# Side-chain swaps in a minibinder against a DUF86 protein

Target, a DUF86 domain-containing protein from Methanosarcinales: MELNEDRKSRYHSKIGYILEKMYSLPDNTAVLDELEIDGVLYRVQTSIEAAMDLAAMLVRDIGIEVGDDYDNIETLKEKKVIGAELAEELKRLNGMRNAIVHKYGGVNTELILQNLEIIKETLQIFVEIIEGELI

Starting minibinder, 82 residues: QRRVTSRERFQAAEAVKKAARRLEAELARGERGGPEYRRELERAFRELEEKFPRLPQGPGANEHQYRLLEPIKADVERLARQ

In silico complex, binder last:
Amino acid sequence: MELNEDRKSRYHSKIGYILEKMYSLPDNTAVLDELEIDGVLYRVQTSIEAAMDLAAMLVRDIGIEVGDDYDNIETLKEKKVIGAELAEELKRLNGMRNAIVHKYGGVNTELILQNLEIIKETLQIFVEIIEGELI
Amino acid sequence: QRRVTSRERFQAAEAVKKAARRLEAELARGERGGPEYRRELERAFRELEEKFPRLPQGPGANEHQYRLLEPIKADVERLARQ
């Protein structure tokens, strides 16, 4: 896969965004006020969105038709860019993002807050894999 | 060729964040932040800096990778002044 510098820069911009937002997440969620919780949910949402964009960009750049977010994760798994466990974790993250966006009182905010370390770890692994594809 | 990944940089940044939080907690309790807390923070920050290449000397060079370093450096400098 060969990419020009502008394309590589767009990948790195999204990778940087994700890691910056994951760094900004609180270590202790037990004492967050409502505005702080909203800030966490927004950072989780937009980081997952950026990760889904990375998946779509890579699917396109390896010459495969881009689908929806779930399709793109599955394509990366089928092409062995990511393993089955990471694919399942990314699908769970996309489900969380969809739940946050559609906020009808059905979002389990406490579950998301309890899983911030898993979210950070999943996104770290994924961006590392994407970064390796850019070399 | 073995290069430092964004994940490795992030993990080093998390270590600095934890050390800074411990020092902040000490300062918030009215304590001076004993030398051991300050040395831990300094060590973690040096380890983080070692995971970044030498700072680029031109426009556009790896600025996205340094997006994480600048707020950390600001926090470390702020705590050092207290």
């Amino acid at each position: 896969m060969e990419l020009n510098e502008d394309r590589k820069s767009r990948y790195h911009s999204k990778i940087g965004y994700i890691l910056e937002k994951m760094y900004s997440l609180p270590d202790n969620t037990a004492v967050l006020d409502e505005l702080e919780i909203d800030g966490v949910l927004y950072r989780v949402q937009t980081s997952i969105e950026a990760a889904m964009d990375l998946a779509a960009m890579l699917v396109r750049d390896i010459g495969i038709e881009v689908g929806d977010d779930y399709d793109n994760i599955e394509t990366l798994k089928e092409k062995k860019v990511i393993g089955a466990e990471l694919a399942e974790e990314l699908k769970r993250l996309n489900g969380m993002r969809n739940a946050i966006v559609h906020k009808y009182g059905g979002v389990n905010t406490e579950l998301i807050l309890q899983n911030l370390e898993i979210i950070k770890e999943t996104l770290q692994i994924f961006v590392e894999i994407i970064e390796g594809e850019l070399i | 060729q073995r290069r430092v990944t964004s994940r490795e940089r992030f993990q080093a940044a998390e270590a600095v964040k934890k050390a800074a939080r411990r020092l902040e907690a000490e300062l918030a309790r009215g304590e001076r932040g004993g030398p051991e807390y300050r040395r831990e923070l300094e060590r973690a920050f040096r380890e983080l800096e070692e995971k970044f290449p030498r700072l680029p000397q031109g426009p556009g060079a790896n600025e996205h990778q340094y997006r994480l370093l600048e707020p950390i450096k600001a926090d470390v400098e702020r705590l050092a002044r207290q």

All structures and binding outcomes here were computed, and none was measured.

The site was mostly helical. On the target, Leu19, Met22 and Tyr23 formed a hydrophobic patch, accompanied by acidic Glu20, Asp27, Glu128 and Glu131. The binder met the patch with Phe10, Ala13 and Lys17 from helix 1 and Leu68 and Ile72 from helix 3, while its basic and hydroxyl side chains paired with the acids.

Every swap was made in the binder. Each trial was compared with its parent, the best design up to that point.

## 1. Arginine 9 to lysine, lysine 17 to asparagine

The calculation strongly disfavored this pair. In helix 1, Arg9 had only grazed target Glu131, but Lys17 had hydrogen-bonded to the backbone of target Tyr23 and Leu25, leaned on Tyr23 and formed a salt bridge with Asp27. The variant could not be placed reliably on the target. Short, neutral asparagine may have been unable to replace those interactions.

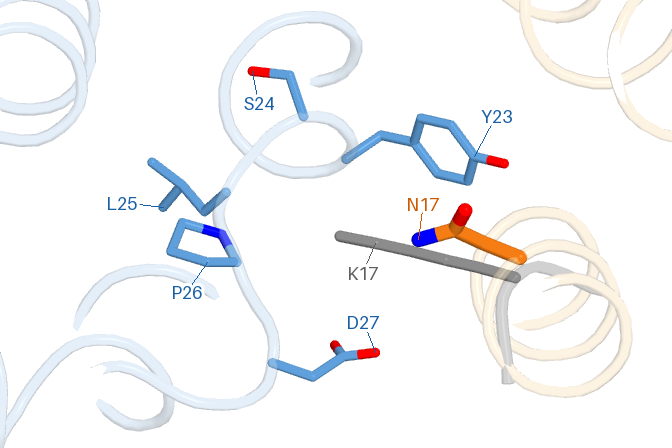
Lysine 17 to asparagine, overlaid on the parent's pose near target Tyr23, Leu25 and Asp27, with the old side chain gray, the new one orange and target residues blue. In every panel, a dashed line is a polar contact in that particular model; the text counts only contacts that most of the models share.

## 2. Arginine 3 to leucine, arginine 9 to leucine

Predicted affinity was essentially unchanged, and the starting design remained the parent. Loop residue Arg3 had brushed target Ile135, as Arg9 had target Glu131, and neither leucine kept a steady contact. Binder Pro71 now met target Tyr23, while binder Glu14 approached like-charged target Glu117. Both arginines appeared dispensable.

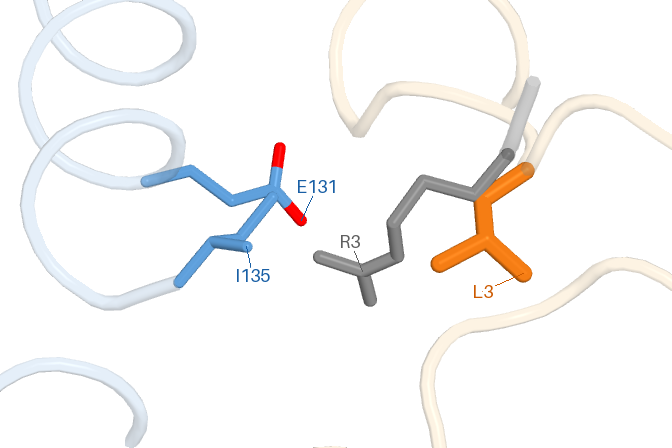
Arginine 3 to leucine, with target Glu131 and Ile135.

## 3. Arginine 9 to phenylalanine, glutamate 14 to methionine

These swaps were expected to enhance affinity greatly, and both were carried forward. Glu14 in helix 1 had formed a salt bridge with target Lys120 but sat close to acidic target Asp27. Met14 instead rested against target Tyr23, while Phe9 found no lasting partner. Binder Gln11 gained a hydrogen bond to target Gln124, binder Ala61 met target His12, and binder His64 shifted from target His12 to Gly16.

Trading charge repulsion for hydrophobic packing was a plausible explanation, although neither swap was tested alone.

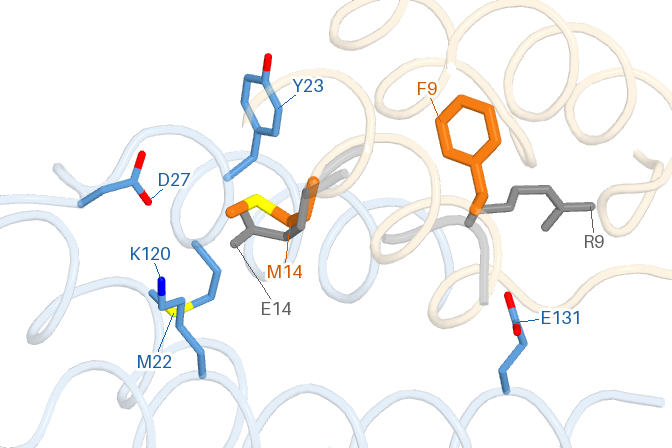
Glutamate 14 to methionine and arginine 9 to phenylalanine, with target Tyr23, Asp27, Lys120 and Glu131.

## 4. Glutamine 57 to arginine, histidine 64 to arginine

The pair was expected to hurt and was dropped. Loop position 57 had no stable contact before or after. In helix 3, His64 had lain against target Ser13, Gly16 and Tyr17, hydrogen-bonding to the Ser13 backbone and to Glu20. Arg64 lost target Ser13 and formed a salt bridge with Glu20, while binder Arg67 and Leu68 lost their contacts with that glutamate. The new arginine may simply have displaced an existing partner.

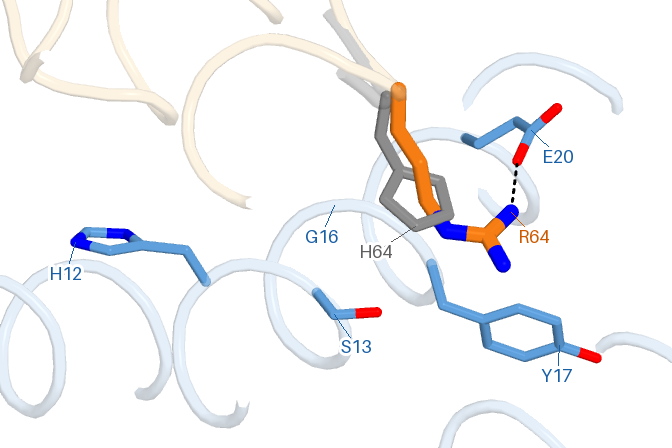
Histidine 64 to arginine, with target Ser13, Gly16, Tyr17 and Glu20.

## 5. Glutamine 11 to methionine, arginine 21 to tyrosine

A large reduction in affinity was expected, so the parent stayed. These helix 1 positions had supplied a hydrogen bond to target Gln124 and a salt bridge to target Asp27, respectively. No dependable model of the complex emerged. Methionine lacks the amide and tyrosine the charge, so either loss could have mattered.

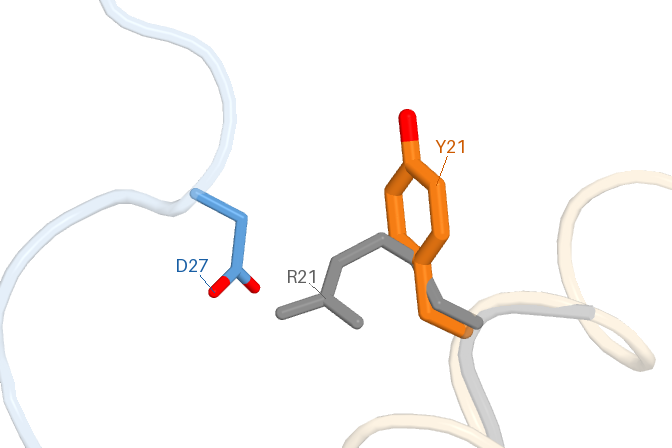
Arginine 21 to tyrosine, overlaid on the parent's pose beside target Asp27.

## 6. Threonine 5 to histidine, serine 6 to aspartate

This combination was heavily disfavored by the calculation. Loop residue Thr5 had hydrogen-bonded to target Glu128, and Ser6, at the start of helix 1, to target Glu131 through both backbone and side chain. The variant's placement was uncertain. An aspartate so near these glutamates could have been repelled, though the histidine might also have contributed.

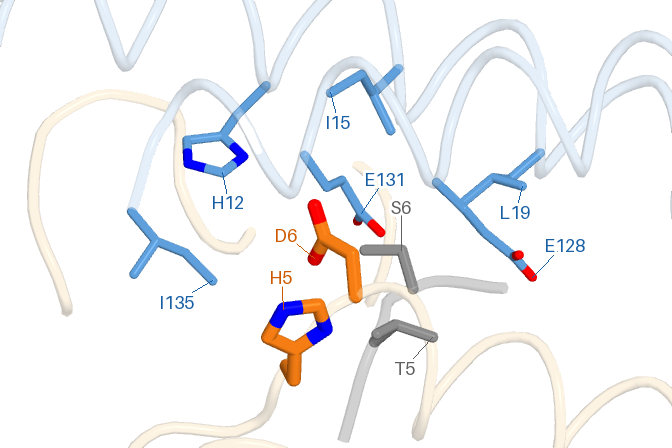
Serine 6 to aspartate and threonine 5 to histidine, with target Glu128 and Glu131.

## 7. Serine 6 to proline, proline 59 to alanine

The calculation was about neutral on these swaps, and neither was kept. Pro6 gave up serine's hydrogen bonds to target Glu131 and nestled against target His12 and Ile15. Binder Arg7 took over Glu131 with a backbone hydrogen bond and a salt bridge, while binder Thr5 lost its hydrogen bond to target Glu128. In helix 3, Pro59 had rested on target Glu5, whereas Ala59 only skimmed target Ser9. Gains and losses seemed to cancel.

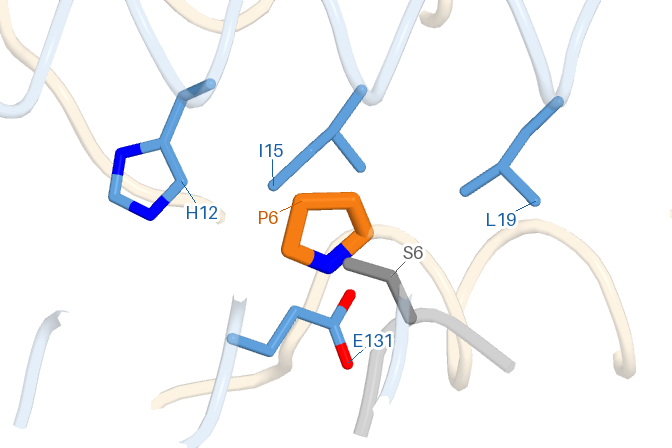
Serine 6 to proline, with target His12, Ile15 and Glu131.

## 8. Threonine 5 to lysine, arginine 21 to alanine

The swaps were expected to reduce affinity and were discarded. Lys5 still lay against target Glu128, but it lost threonine's hydrogen bond and formed no salt bridge. Ala21 gave up the salt bridge to target Asp27. Merely placing a positive charge near an acid apparently did not make up for those pairings.

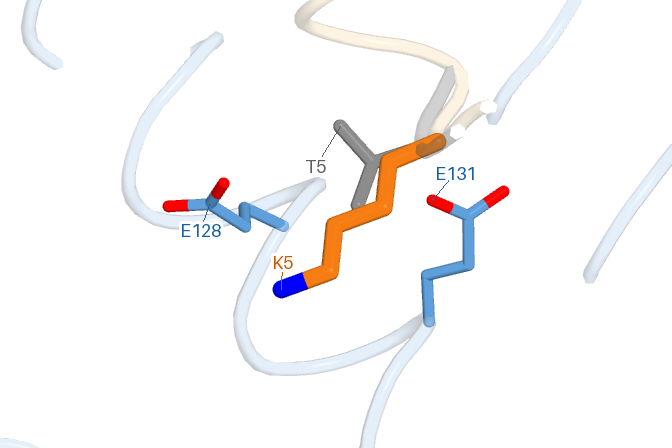
Threonine 5 to lysine, with target Glu128 and Glu131.

## 9. Glutamate 8 to proline, alanine 13 to leucine

These helix 1 swaps were expected to hurt badly. Glu8 had made no consistent contact, and Pro8 only grazed target Glu128. Leu13 touched target Tyr23, as alanine had. The contacts did not explain the drop, but proline may have disturbed the helix, or leucine may have crowded the ring.

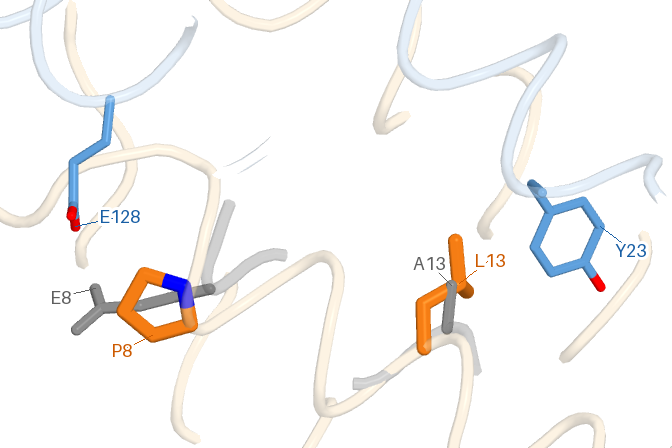
Alanine 13 to leucine and glutamate 8 to proline, with target Tyr23 and Glu128.

## 10. Phenylalanine 10 to methionine, alanine 13 to leucine

The calculation favored the parent by a wide margin. Phe10 had spanned target Leu19, Met22, Tyr23 and Gln124, of which Met10 kept only Leu19 and Tyr23. Binder Gln11 also lost its hydrogen bond to target Gln124. A flexible chain probably covered the patch less well than a broad ring. However, Leu13, again against target Tyr23, was shared with trial 9 and could also have been responsible.

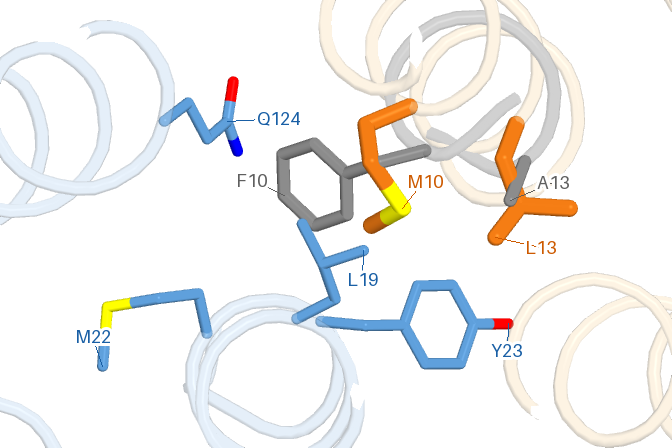
Phenylalanine 10 to methionine and alanine 13 to leucine, with target Leu19, Met22, Tyr23 and Gln124.

## 11. Methionine 14 to tyrosine, isoleucine 72 to leucine

Affinity was expected to fall sharply. Tyr14 preserved methionine's contact with target Tyr23, but Leu72 in helix 3 lost isoleucine's hold on that ring. Binder Phe10 slipped from target Met22 and Gln124, and binder Gln11 lost its hydrogen bond. Extra bulk at position 14 or altered branching at 72 may have unsettled the neighboring packing.

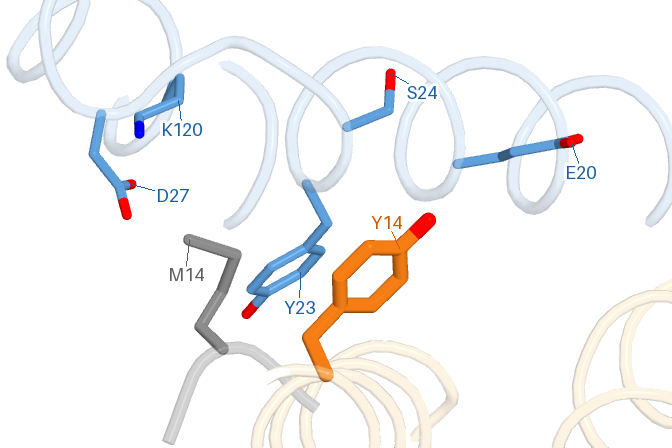
Methionine 14 to tyrosine, with target Tyr23, Asp27 and Lys120.

## 12. Proline 59 to leucine, isoleucine 72 to phenylalanine

The calculation strongly disfavored the variant. Leu59 lost proline's contact with target Glu5, while Phe72 reached target Leu19 and Glu20 as well as Tyr23. Binder Gln65 gained a hydrogen bond to target Glu131, but binder Ala61, Arg67 and Leu68 lost interactions with target His12, Glu20 and Tyr23, respectively. The larger ring may have won its contacts by shifting helix 3.

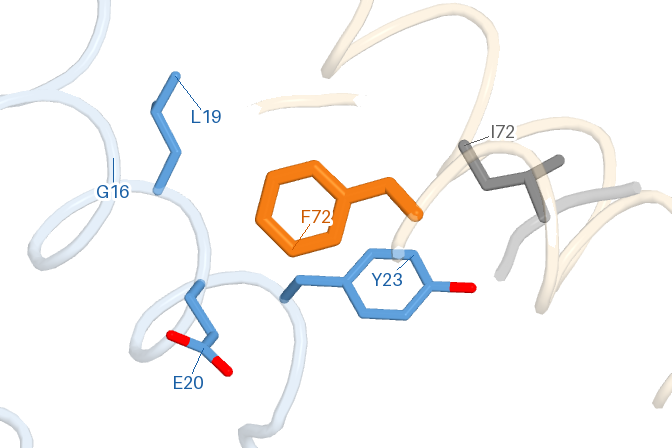
Isoleucine 72 to phenylalanine, with the parent overlaid on the new pose near target Leu19, Glu20 and Tyr23.

## 13. Phenylalanine 10 to leucine, proline 59 to glutamate

This pair was expected to reduce affinity. Leu10 retained target Leu19, Tyr23 and Gln124 but not Met22, and Glu59 lost the contact with target Glu5. Binder Ser6 picked up target Leu19, while binder Gln11 lost its hydrogen bond. Incomplete coverage of the patch, or an acid introduced near target Glu5, could have accounted for the decline.

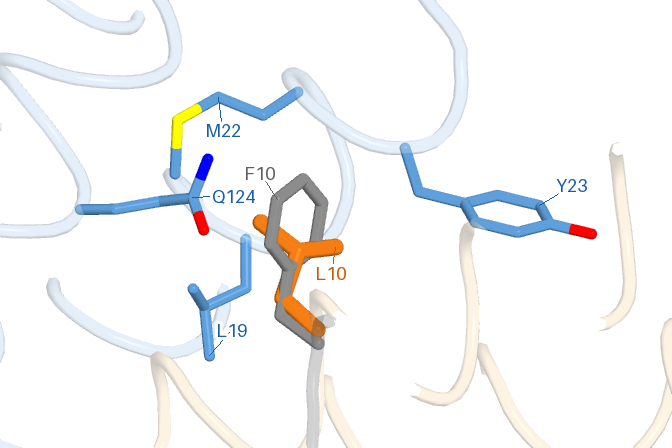
Phenylalanine 10 to leucine, with target Leu19, Met22, Tyr23 and Gln124.

## 14. Arginine 7 to tyrosine, lysine 17 to arginine

The calculation disfavored these helix 1 swaps. Arg17 reproduced lysine's contacts. Tyr7 stayed against target Gln124 and Glu128 and added a backbone hydrogen bond to target Glu131, but lacked arginine's salt bridges to target Glu121 and Glu128. Binder Thr5 and Gln11 also lost their hydrogen bonds. The missing charge offered a possible reason, though a cost from Arg17 could not be excluded.

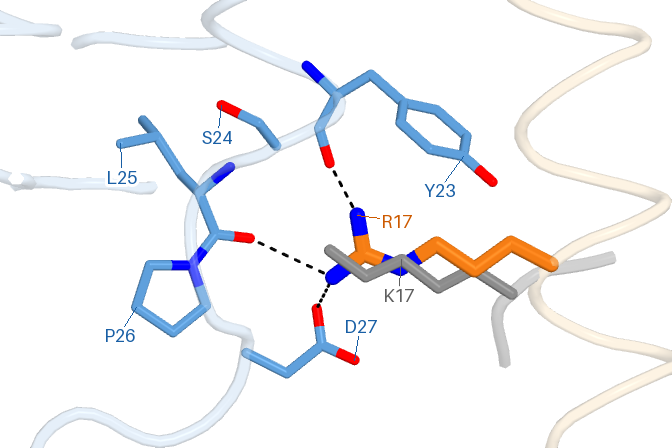
Lysine 17 to arginine, with target Tyr23, Leu25 and Asp27.

## 15. Phenylalanine 10 to valine, methionine 14 to phenylalanine

Together, these were expected to hurt severely. Both original residues had pressed against target Tyr23, and the variant had no trustworthy binding geometry. Valine is small and less suited to helices, and a ring one turn farther along may have been unable to cover the vacated patch.

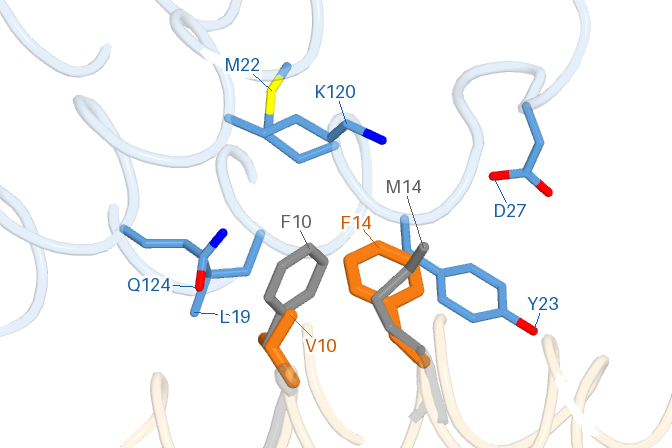
Phenylalanine 10 to valine and methionine 14 to phenylalanine, overlaid on the parent's pose near target Leu19, Met22 and Tyr23.

## 16. Threonine 5 to arginine, leucine 68 to valine

A steep loss of affinity was expected, leaving the trial 3 design as parent. Thr5 had hydrogen-bonded to target Glu128, and Leu68 in helix 3 had lain against target Glu20 and Tyr23. The new complex was too uncertain to interpret. Loss of the hydroxyl and valine's shorter reach were both possible causes.

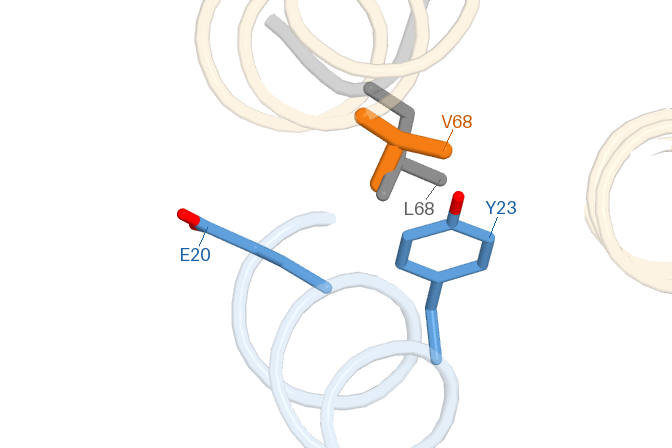
Leucine 68 to valine, with target Glu20 and Tyr23.

## 17. Proline 59 to tyrosine, histidine 64 to leucine

The calculation strongly favored this variant, which became the parent. Where Pro59 had met only target Glu5, Tyr59 extended across Glu5, Ser9 and His12. Leu64 gave up histidine's hydrogen bonds and lightly touched target Gly16 and Leu19. Binder Glu63 settled against target Ser13 and binder Arg67 against target Gly16 and Tyr17, while binder Ala61 left target His12 and binder Leu68 left target Glu20.

The tyrosine ring may have broadened the interface while leucine made room for its neighbors, but their effects were not separated.

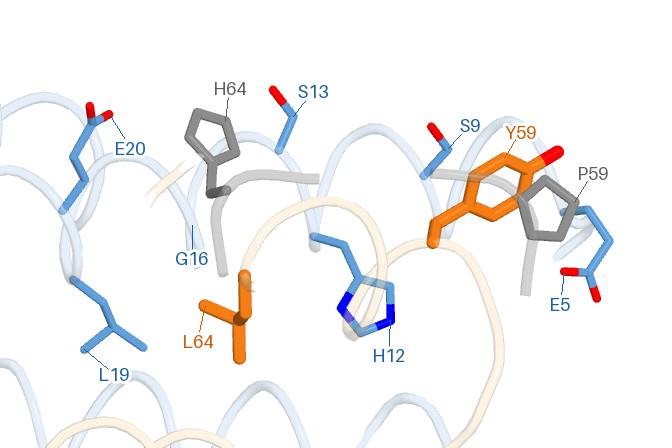
Histidine 64 to leucine and proline 59 to tyrosine, with target Glu5, Ser9, His12, Gly16 and Leu19.

## 18. Serine 6 to alanine, lysine 17 to tyrosine

These swaps were expected to reduce affinity greatly and were not kept. Alanine removed the hydroxyl that had bonded to target Glu131, and tyrosine replaced the amine suited to the backbone of target Tyr23 and Leu25. No reliable placement was obtained, so the loss of these polar anchors remained only a likely explanation.

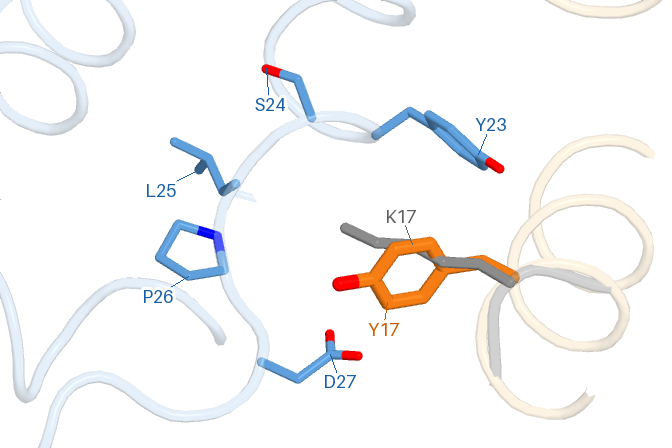
Lysine 17 to tyrosine, overlaid on the parent's pose near target Tyr23, Leu25 and Asp27.

## The final design

The best design came from trial 17: QRRVTSREFFQAAMAVKKAARRLEAELARGERGGPEYRRELERAFRELEEKFPRLPQGYGANELQYRLLEPIKADVERLARQ

It carried arginine 9 to phenylalanine, glutamate 14 to methionine, proline 59 to tyrosine and histidine 64 to leucine. The calculation strongly favored it over the start and predicted its interface with confidence.

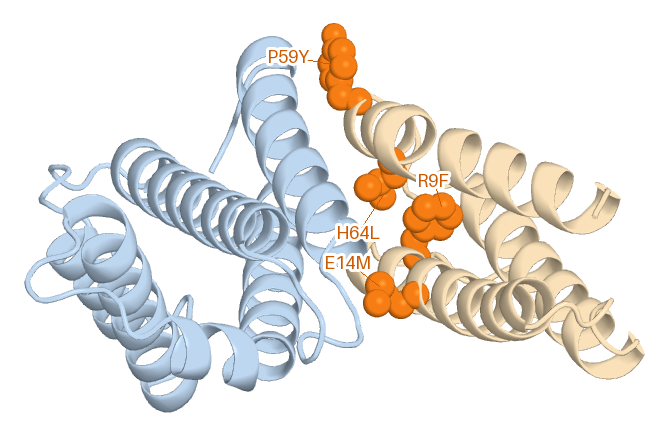
The final complex, with the target pale blue, the binder pale orange and side chains that differ from the start as orange spheres.

## What the predictions favored

Because all swaps came in pairs, preferences at single positions were inferences. The predictions favored a close hydrophobic fit around target Tyr23, built from binder Phe10, small Ala13, flexible Met14 and aliphatic Leu68 and Ile72. Every variant that replaced the ring at binder position 10, enlarged 13, put a ring at 14 or reshaped 68 or 72 was disfavored.

Around that core, they favored hydrogen-bond donors and positive charges: binder Thr5, Ser6 and Arg7 at the target's Glu121, Glu128 and Glu131 cluster, Gln11 at target Gln124, Lys17 at the backbone of target Tyr23 and Leu25, and Arg67 at target Glu20. In binder helix 3, aromatic Tyr59 together with nonpolar Leu64 was preferred. Binder positions 3 and 9 appeared tolerant, and proline was accommodated at 6 when Arg7 took over its partner.

The predictions argued against acids at binder positions 6, 14 and 59, all near target carboxylates, and against removing polar anchors without replacement. Both variants lacking binder Arg21 were also disfavored, although its salt bridge was absent from the final interface.